# Mutations in a minibinder against a glutathione-dependent peroxiredoxin

A binder at this site on an alphaproteobacterial glutathione-dependent peroxiredoxin faces a mixed surface. Aliphatic side chains, which favor burial, lie among carboxylates and backbone groups, which need polar partners if they lose their water.

Target sequence: MKISVGDTLPNATFQSMGDDGPVAHDIKDLTAGKKIVIFGLPGAYTNTCSTAHMPSFVRNAETIRANGVDAIYCLAVNDVHVMKSWAKDMGADVAQIGMLSDSDGSYTKEIGFDFTLPAVGFIGRSQRYSMIIENGVITSLNEEIERTTCDISGGETILDQL

Starting binder: SAEEIEALIEEYRKKYAENVEKYEAFLKKLDGKSEEEKKALLEKDRGIVQRAFDRAVKRIRARQ

The two are predicted to dock like this:
């Protein structure tokens, strides 16, 4: 069932790359008693992700946190090495945007935001979206209809919703 | 095309209208808040959704 406003995020464990190797993060730990932003996208180093979506969060990250957001996370179907390298290239690490790797795509599929486009090698990749989560509950959700554009899921839209 | 743009805008209108309905349903189940507090939260959500929709319309139409 596709996740929507009013739903509690399903539990899962994500990985990120820490100083001494991969670090696991549990959704319940990231969300309990907190207000967070998660944005999801087809993948690191892809065109719209690198030219529009991630930059919109990098430039707005401090303002988003100043408006009561405890943390901002990017979620994608990539391994932790790709996510770490991309975060550095984009300035997401300096902007303190957490990178969550759904390396096998299982969480993305569970929440109903997966897509497959074999002609360009996208298998079980994530749709483009952003959401505000309050104590584990989705209170705002911005889903792109067109994969190649960033019309409503960027950092500015999140700011409008804070 | 202009037809495709207006269809896309209508798709976003429907999605955001559904979000307001779902937020209202969530509020009805929420414990620990008065009916006046829930009404205020719903009105705030309607404004939030309208701003997001207006931004989407502006961006989509600017493609022309």
């Amino acid at each position: 069932m596709k996740i929507s406003v009013g739903d509690t995020l399903p539990n899962a464990t994500f990985q990120s790359m820490g100083d001494d190797g991969p670090v696991a993060h549990d959704i319940k730990d990231l969300t309990a008693g907190k207000k967070i932003v998660i944005f999801g996208l087809p993948g690191a180093y892809t065109n719209t992700c690198s030219t529009a979506h991630m930059p919109s969060f990098v430039r707005n990250a401090e303002t988003i946190r100043a408006n009561g957001v405890d943390a901002i996370y990017c979620l994608a179907v990539n391994d932790v090495h790709v996510m770490k390298s991309w975060a550095k290239d984009m300035g997401a690490d300096v902007a303190q945007i957490g990178m969550l790797s759904d390396s096998d795509g299982s969480y993305t599929k569970e929440i109903g935001f997966d897509f497959t486009l074999p002609a360009v090698g996208f298998i079980g990749r994530s749709q483009r979206y952003s959401m505000i989560i309050e104590n584990g509950v989705i209170t705002s959700l911005n889903e792109e209809i067109e994969r190649t554009t960033c019309d409503i899921s960027g950092g500015e839209t999140i700011l409008d919703q804070l | 095309s202009a037809e495709e743009i207006e269809a896309l805008i209508e798709e976003y209108r429907k999605k955001y209208a559904e979000n307001v309905e779902k937020y209202e349903a969530f509020l009805k189940k929420l414990d620990g808040k008065s009916e006046e507090e829930k009404k205020a939260l719903l009105e705030k959500d309607r404004g939030i959704v309208q701003r997001a929709f207006d931004r989407a319309v502006k961006r989509i139409r600017a493609r022309q």

All structures and outcomes were computed, and none was measured in a laboratory. Each variant was compared with its parent, the best design up to that point. Mutations were confined to the two-helix, 64-residue binder; residues numbered above 64 belong to the target, as do Lys2, Ser4, Val5 and Gly6.

## Glutamine in place of Glu11, arginine in place of Lys29

By the model's reckoning, this double variant bound more strongly and became the parent. On helix 1, Gln11 lay against target Ile145, as the glutamate had. Lys29 had lacked a steady partner, whereas Arg29 hydrogen-bonded to the target backbone at Gly6. Either that bond or the removal of a charge near the acidic target loop could have helped.

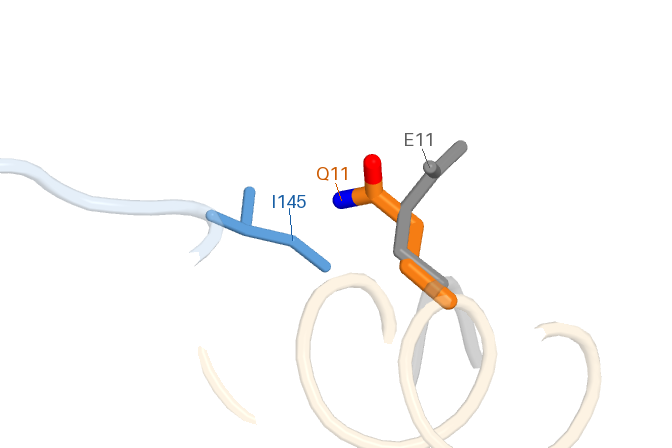
Glutamine in place of Glu11 near Ile145, with the old side chain gray, the new one orange and target residues blue. These views use one predicted model apiece and draw its polar contacts as dashes; some don't hold up in repeat predictions, and the text doesn't count them.

## Histidine in place of Asn19

When histidine was modeled at this helix 1 position, the complex was stabilized, and the mutation was carried forward. His19 kept the hydrogen bond to the backbone of target Leu141 but lost asparagine's contact with Val5. The binder shifted: Tyr12 traded its hydrogen bonds to Glu144 and Ile145 for one to Glu146, and Tyr16 settled against Ile145. The gain may have come from this reseating.

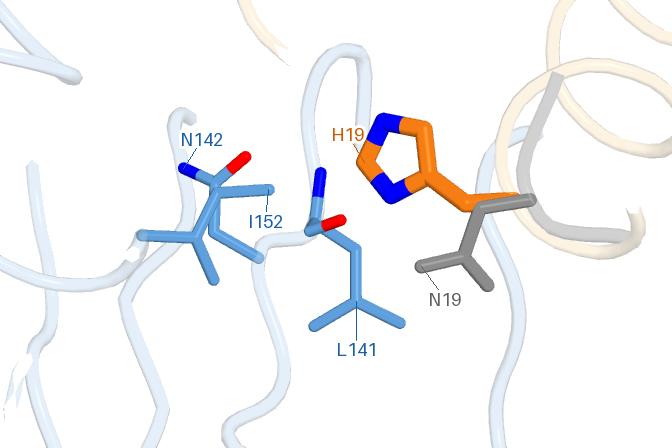
Histidine in place of Asn19 near target Leu141, Asn142 and Ile152, with the old binder laid onto the new pose.

## Tyrosine in place of Ala52

Tyrosine at this helix 2 position was expected to leave binding as it was, and the parent was kept. The ring preserved alanine's contact with target Ile152, reached Thr157 and hydrogen-bonded to Asp160. Arg55, however, lost its bond to the Asp151 backbone, perhaps offsetting these gains.

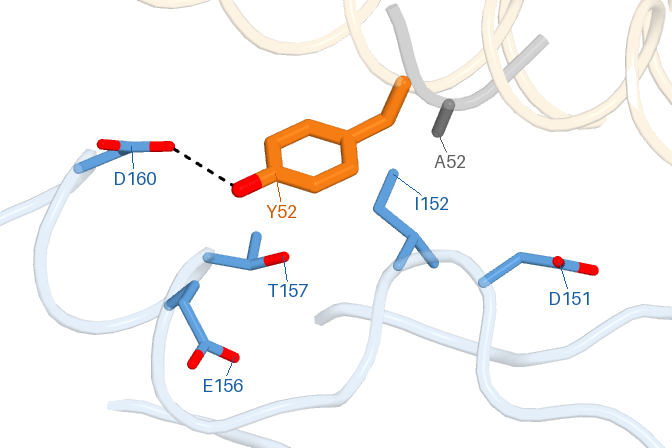
Tyrosine in place of Ala52 near target Asp151, Ile152, Glu156, Thr157 and Asp160.

## Arginine in place of Tyr12, alanine in place of Lys44

These changes were predicted to hurt binding severely and were discarded. Arg12 still rested on target Ile145 and Glu146, replacing tyrosine's hydrogen bond with a salt bridge. On helix 2, Ala44 could not reproduce lysine's bond to the Asp160 backbone, and His19 also lost its bond to Leu141. Neither mutation's share was isolated.

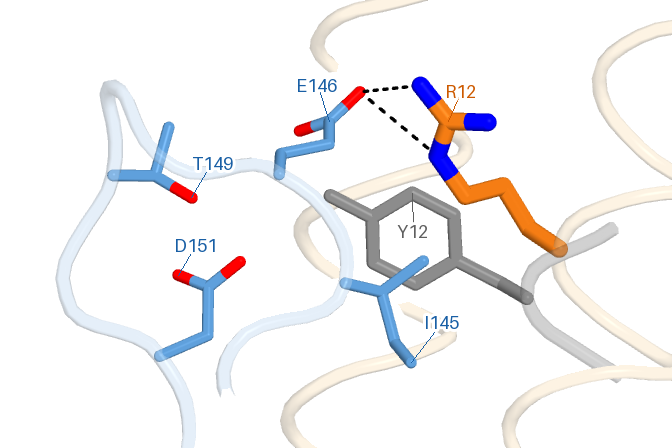
Arginine in place of Tyr12 near target Ile145, Glu146, Thr149 and Asp151.

## Glutamate in place of Arg59

The model made the Glu59 variant a far weaker binder than the parent. From helix 2, Arg59 had formed salt bridges with target Glu146 and Asp151 and leaned on Thr149. Glutamate only grazed Asp151, and the binder shifted, with Tyr12 returning to its earlier partners. Lost ion pairs and repulsion between carboxylates were plausible causes.

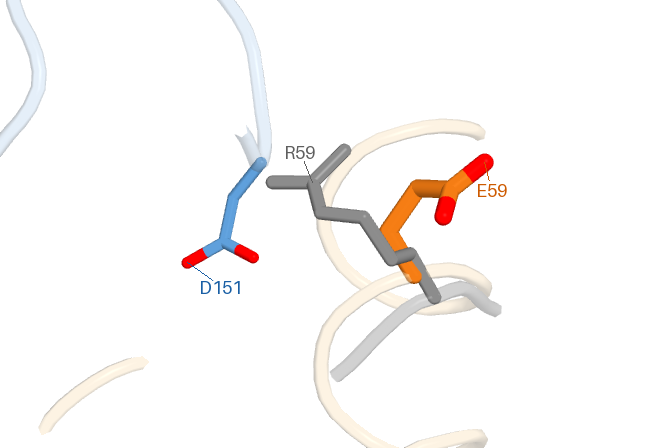
Glutamate in place of Arg59 near target Asp151, with the old binder laid onto the new pose.

## Arginine in place of Tyr12, alanine in place of Val49

Modeling this pair left the complex about as stable, so the parent stayed. Arg12 again formed a salt bridge with target Glu146, while Ala49 gave up only valine's marginal contact with Ile152. Arginine could thus be tolerated at position 12, which suggested that losing Lys44 had contributed to the earlier decline.

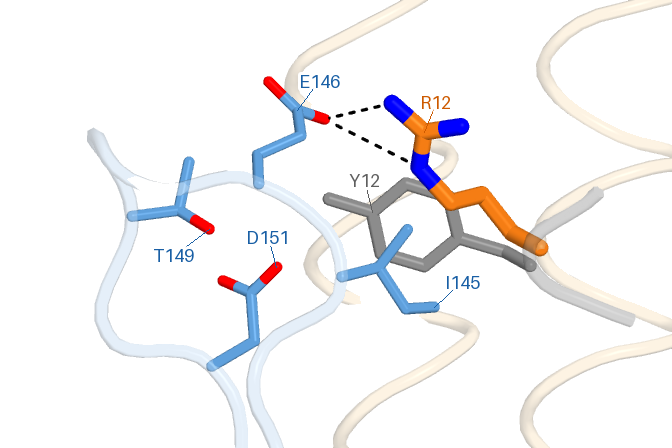
Arginine in place of Tyr12 near target Ile145, Glu146, Thr149 and Asp151.

## Aspartate in place of Lys22, phenylalanine in place of Ala52

Together these mutations were expected to weaken binding greatly and were not retained. Position 22, on helix 1, only brushed target Val5 with either side chain. Phe52 added contacts with Asp151 and Thr157, but Arg55 lost its backbone bond and Arg59 left Thr149. The added negative charge, or a ring lacking tyrosine's hydroxyl, may have been responsible.

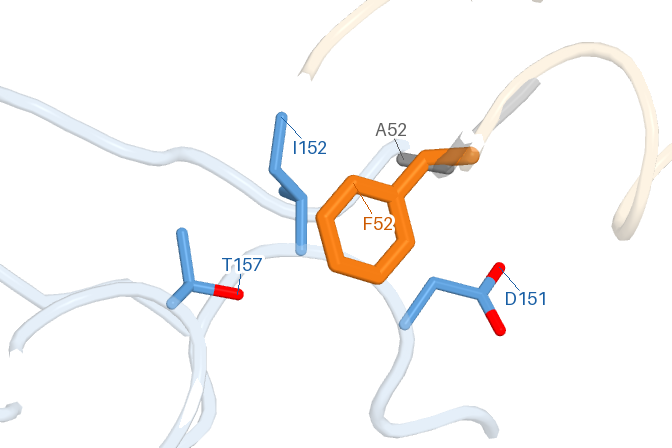
Phenylalanine in place of Ala52 near target Asp151, Ile152 and Thr157.

## Methionine in place of Tyr23, valine in place of Ala52

This combination hurt predicted binding and was dropped. Met23, on helix 1, engaged target Val5 and Thr139 more closely than tyrosine had. Val52 met Thr157 and Gln161 instead of Ile152, and the binder shifted, undoing the contacts Tyr12 and Tyr16 had gained with His19. That displacement may have outweighed the closer packing.

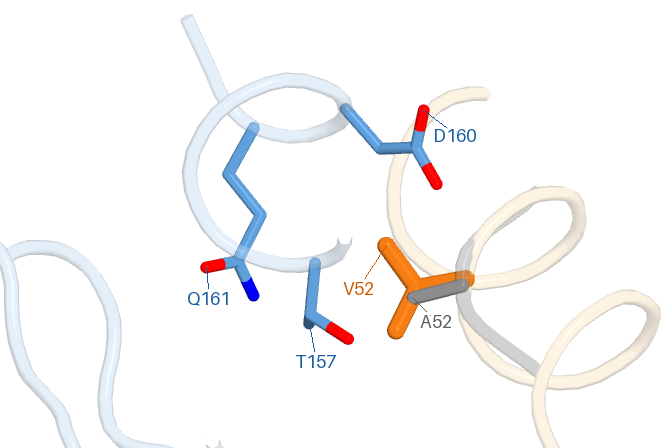
Valine in place of Ala52 near target Thr157, Asp160 and Gln161, with the old binder laid onto the new pose.

## Tyrosine in place of Ile48

In the model's estimate, the Tyr48 variant bound more weakly, and the parent stood. Isoleucine on helix 2 had rested against target Asp160; tyrosine also reached Thr157 and hydrogen-bonded to Gln161. These added contacts did not explain the decline.

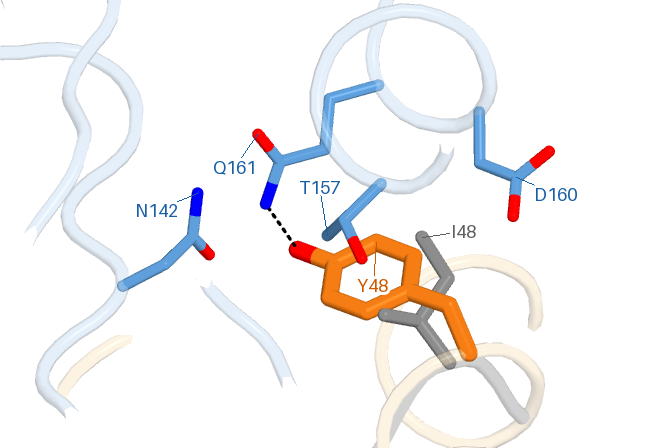
Tyrosine in place of Ile48 near target Asn142, Thr157, Asp160 and Gln161.

## Glutamate in place of Phe26

With Glu26 modeled on helix 1, the complex was strongly destabilized, and the variant was set aside. Phenylalanine had covered target Val5, Gly6 and Thr139, whereas glutamate made no lasting contact. His19 and Lys44 lost their backbone bonds, and Arg59 its bridge to Glu146. The ring probably anchored the wider interface through a patch poorly suited to a carboxylate.

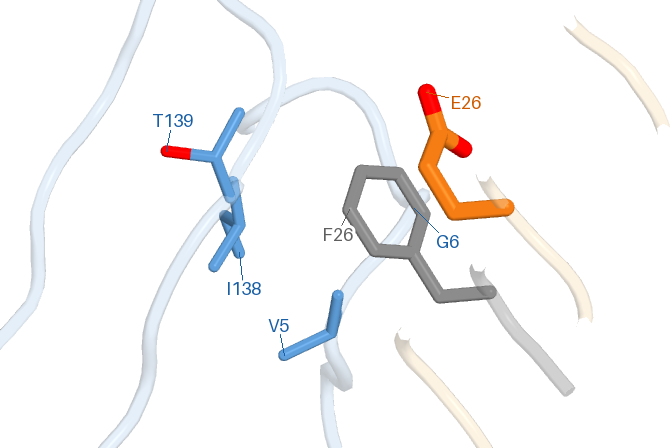
Glutamate in place of Phe26 near target Val5, Gly6, Ile138 and Thr139.

## Histidine in place of Gln11, glutamine in place of Arg29

These mutations were expected to leave binding essentially unchanged and were not adopted. His11 touched target Ile145 more lightly than glutamine had. Arg29 by now only skimmed Val5 and Gly6, so Gln29 had little contact to lose. Both positions appeared peripheral in this pose.

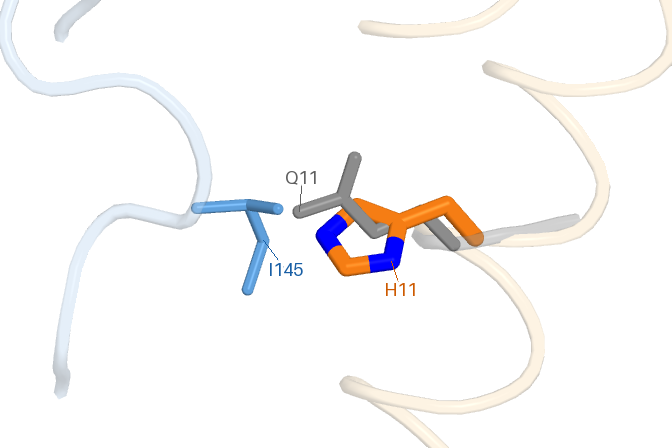
Histidine in place of Gln11 near target Ile145.

## Glutamate in place of Phe26, leucine in place of Val49

The pair was computed to hurt binding badly and was discarded. The binder could not be placed reliably, so new contacts could not be assigned. Glu26 alone had already caused a large decline, leaving the effect of Leu49 unknown.

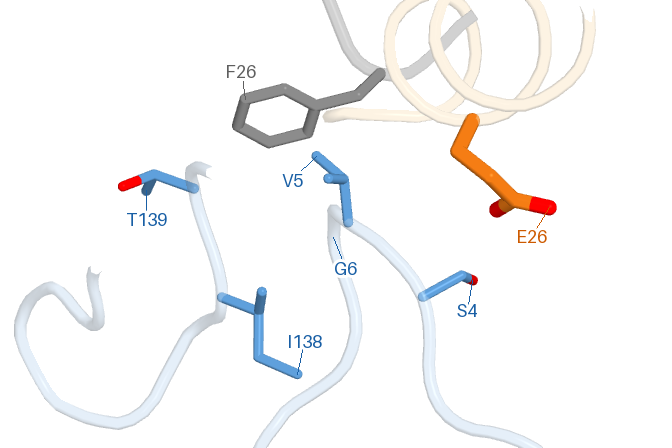
Glutamate in place of Phe26 near target Ser4, Val5, Gly6, Ile138 and Thr139.

## Asparagine in place of Arg63

By the model's reckoning, the Asn63 variant bound about as well as the parent, which was kept. Arg63, at the end of helix 2, had formed a salt bridge with target Glu146; asparagine found no stable partner. The bridge evidently added little, perhaps because Arg59 also paired with that carboxylate.

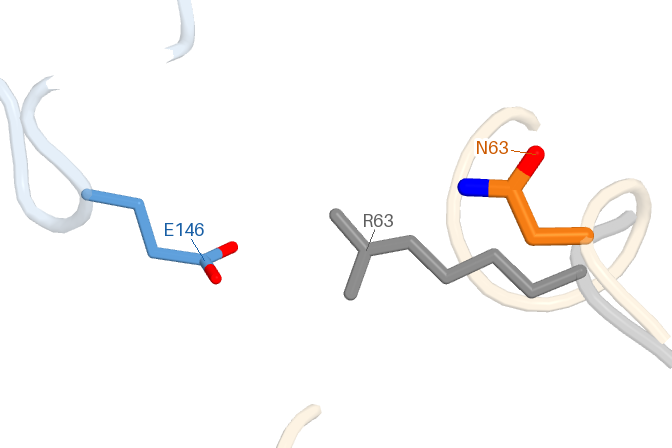
Asparagine in place of Arg63 near target Glu146.

## Glutamate in place of Arg63

When Glu63 was modeled, the complex was essentially unaffected, and the parent remained. The bridge to target Glu146 again disappeared. Tolerance of charge reversal suggested that this side chain could turn toward solvent.

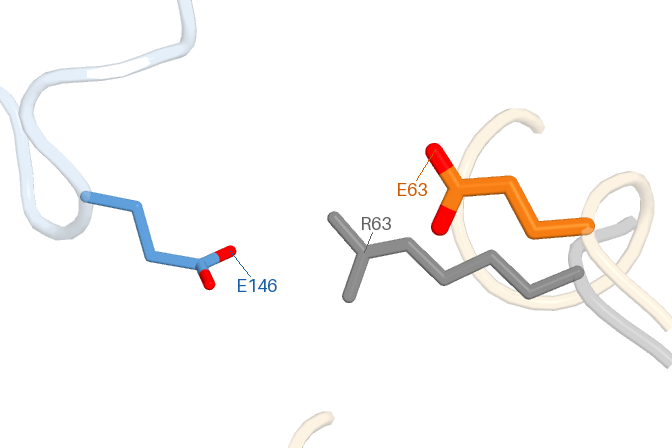
Glutamate in place of Arg63 near target Glu146.

## Tyrosine in place of Lys44, isoleucine in place of Val49

These helix 2 mutations were expected to weaken binding sharply and were not kept. No dependable binding arrangement emerged. Tyrosine removed the amine that had bonded to the backbone of target Asp160, as alanine had earlier, although a contribution from Ile49 could not be excluded.

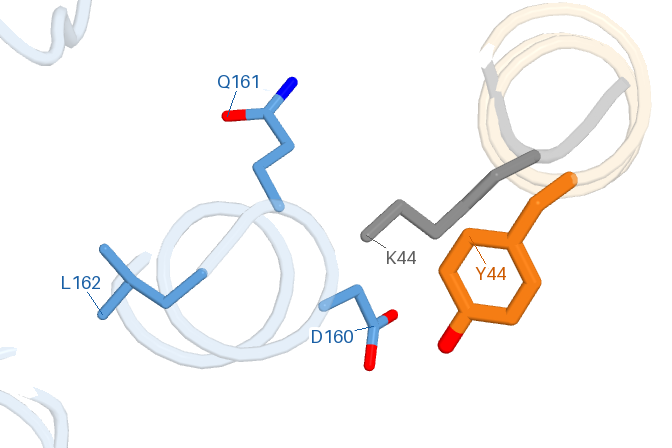
Tyrosine in place of Lys44 near target Asp160, Gln161 and Leu162, with the variant laid onto the earlier design's pose.

## Lysine in place of Arg51

The change was neutral for predicted binding and was not carried forward. Lysine on helix 2 preserved arginine's salt bridge with target Asp160, so either cation appeared adequate.

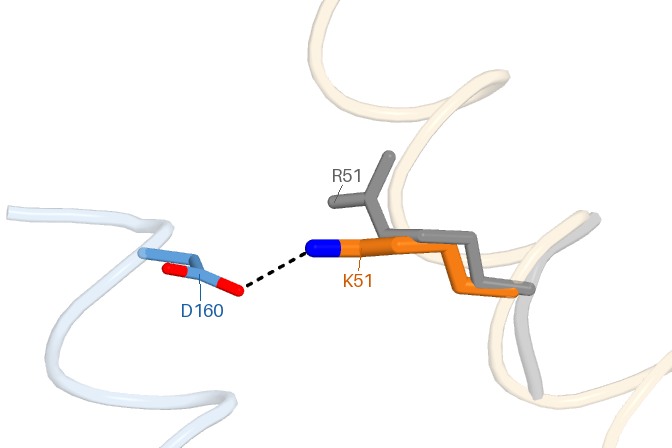
Lysine in place of Arg51 near target Asp160.

## Lysine in place of Arg59

The model judged the Lys59 variant a much weaker binder, leaving the parent in place. Lysine touched target Asp151 and hydrogen-bonded to the Cys150 backbone, but both salt bridges were lost and the binder shifted as it had with glutamate. Positive charge alone thus seemed insufficient; arginine's broad guanidinium group was probably needed to span Glu146 and Asp151.

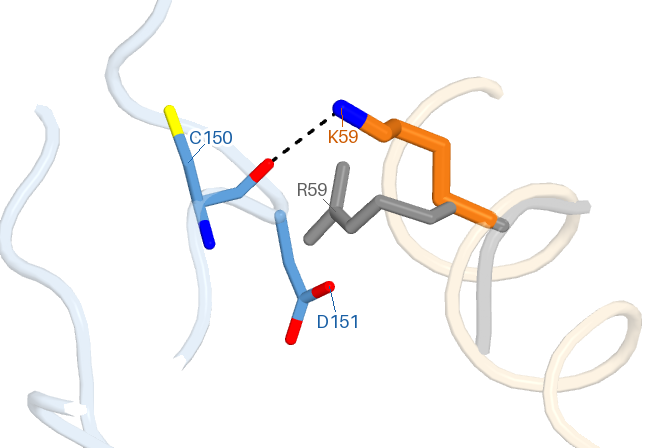
Lysine in place of Arg59 near target Cys150 and Asp151, with the old binder laid onto the new pose.

## Serine in place of Phe26, glutamine in place of Arg29

When this pair was modeled, the complex was greatly destabilized, and the parent was retained. Ser26 reached only target Val5, Gln29 made no steady contact, and the binder shifted, losing the bond from His19 to Leu141. Because Gln29 had been tolerated alongside His11, loss of the ring was the likelier cause.

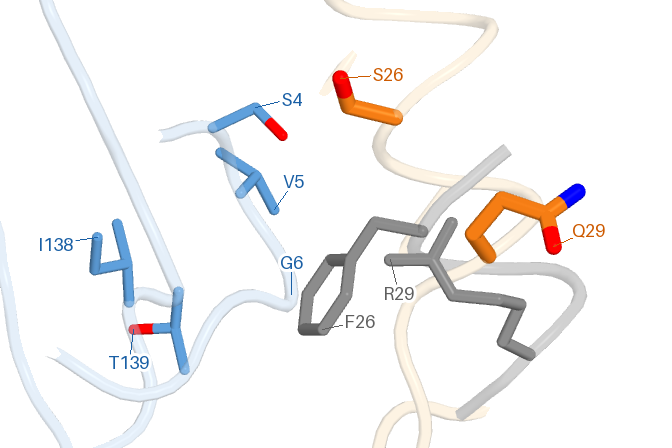
Serine in place of Phe26 and glutamine in place of Arg29 near target Ser4, Val5, Gly6, Ile138 and Thr139.

## The resulting design

The best design carried Gln11, His19 and Arg29. It was predicted to bind far better than the starting design, with a confidently modeled interface.

Final binder: SAEEIEALIEQYRKKYAEHVEKYEAFLKRLDGKSEEEKKALLEKDRGIVQRAFDRAVKRIRARQ

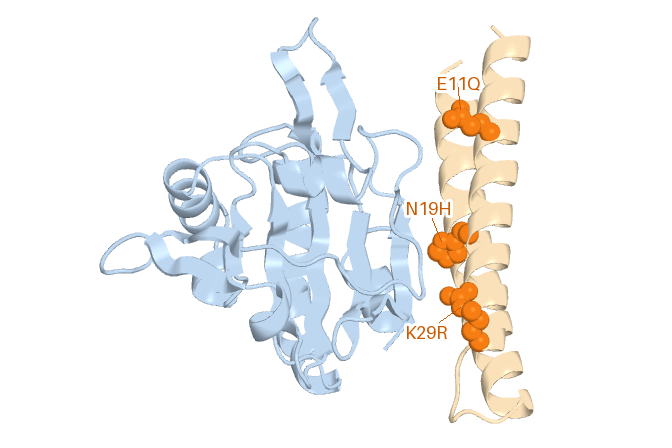
The final complex, with the target pale blue, the binder pale orange and side chains differing from the start as orange spheres.

## What the predictions favored

The predictions favored two anchors: a large hydrophobic ring at binder position 26, over target Val5, Gly6 and Thr139, and arginine at 59, bridging Glu146 and Asp151. Histidine at 19, bonded to the Leu141 backbone, was preferred to asparagine and seated Tyr12 and Tyr16 against the loop around Ile145. Lys44, bonded to the Asp160 backbone, appeared worth keeping, although it was never mutated alone.

Position 51 accepted either cation, position 63 tolerated even charge reversal, and positions 11, 12 and 29 showed some latitude in paired mutations. Enlarging Ile48 or Ala52 brought no predicted benefit despite added contacts. The changes most clearly to avoid were an acidic or small polar residue at 26 and the replacement of Arg59, even by lysine.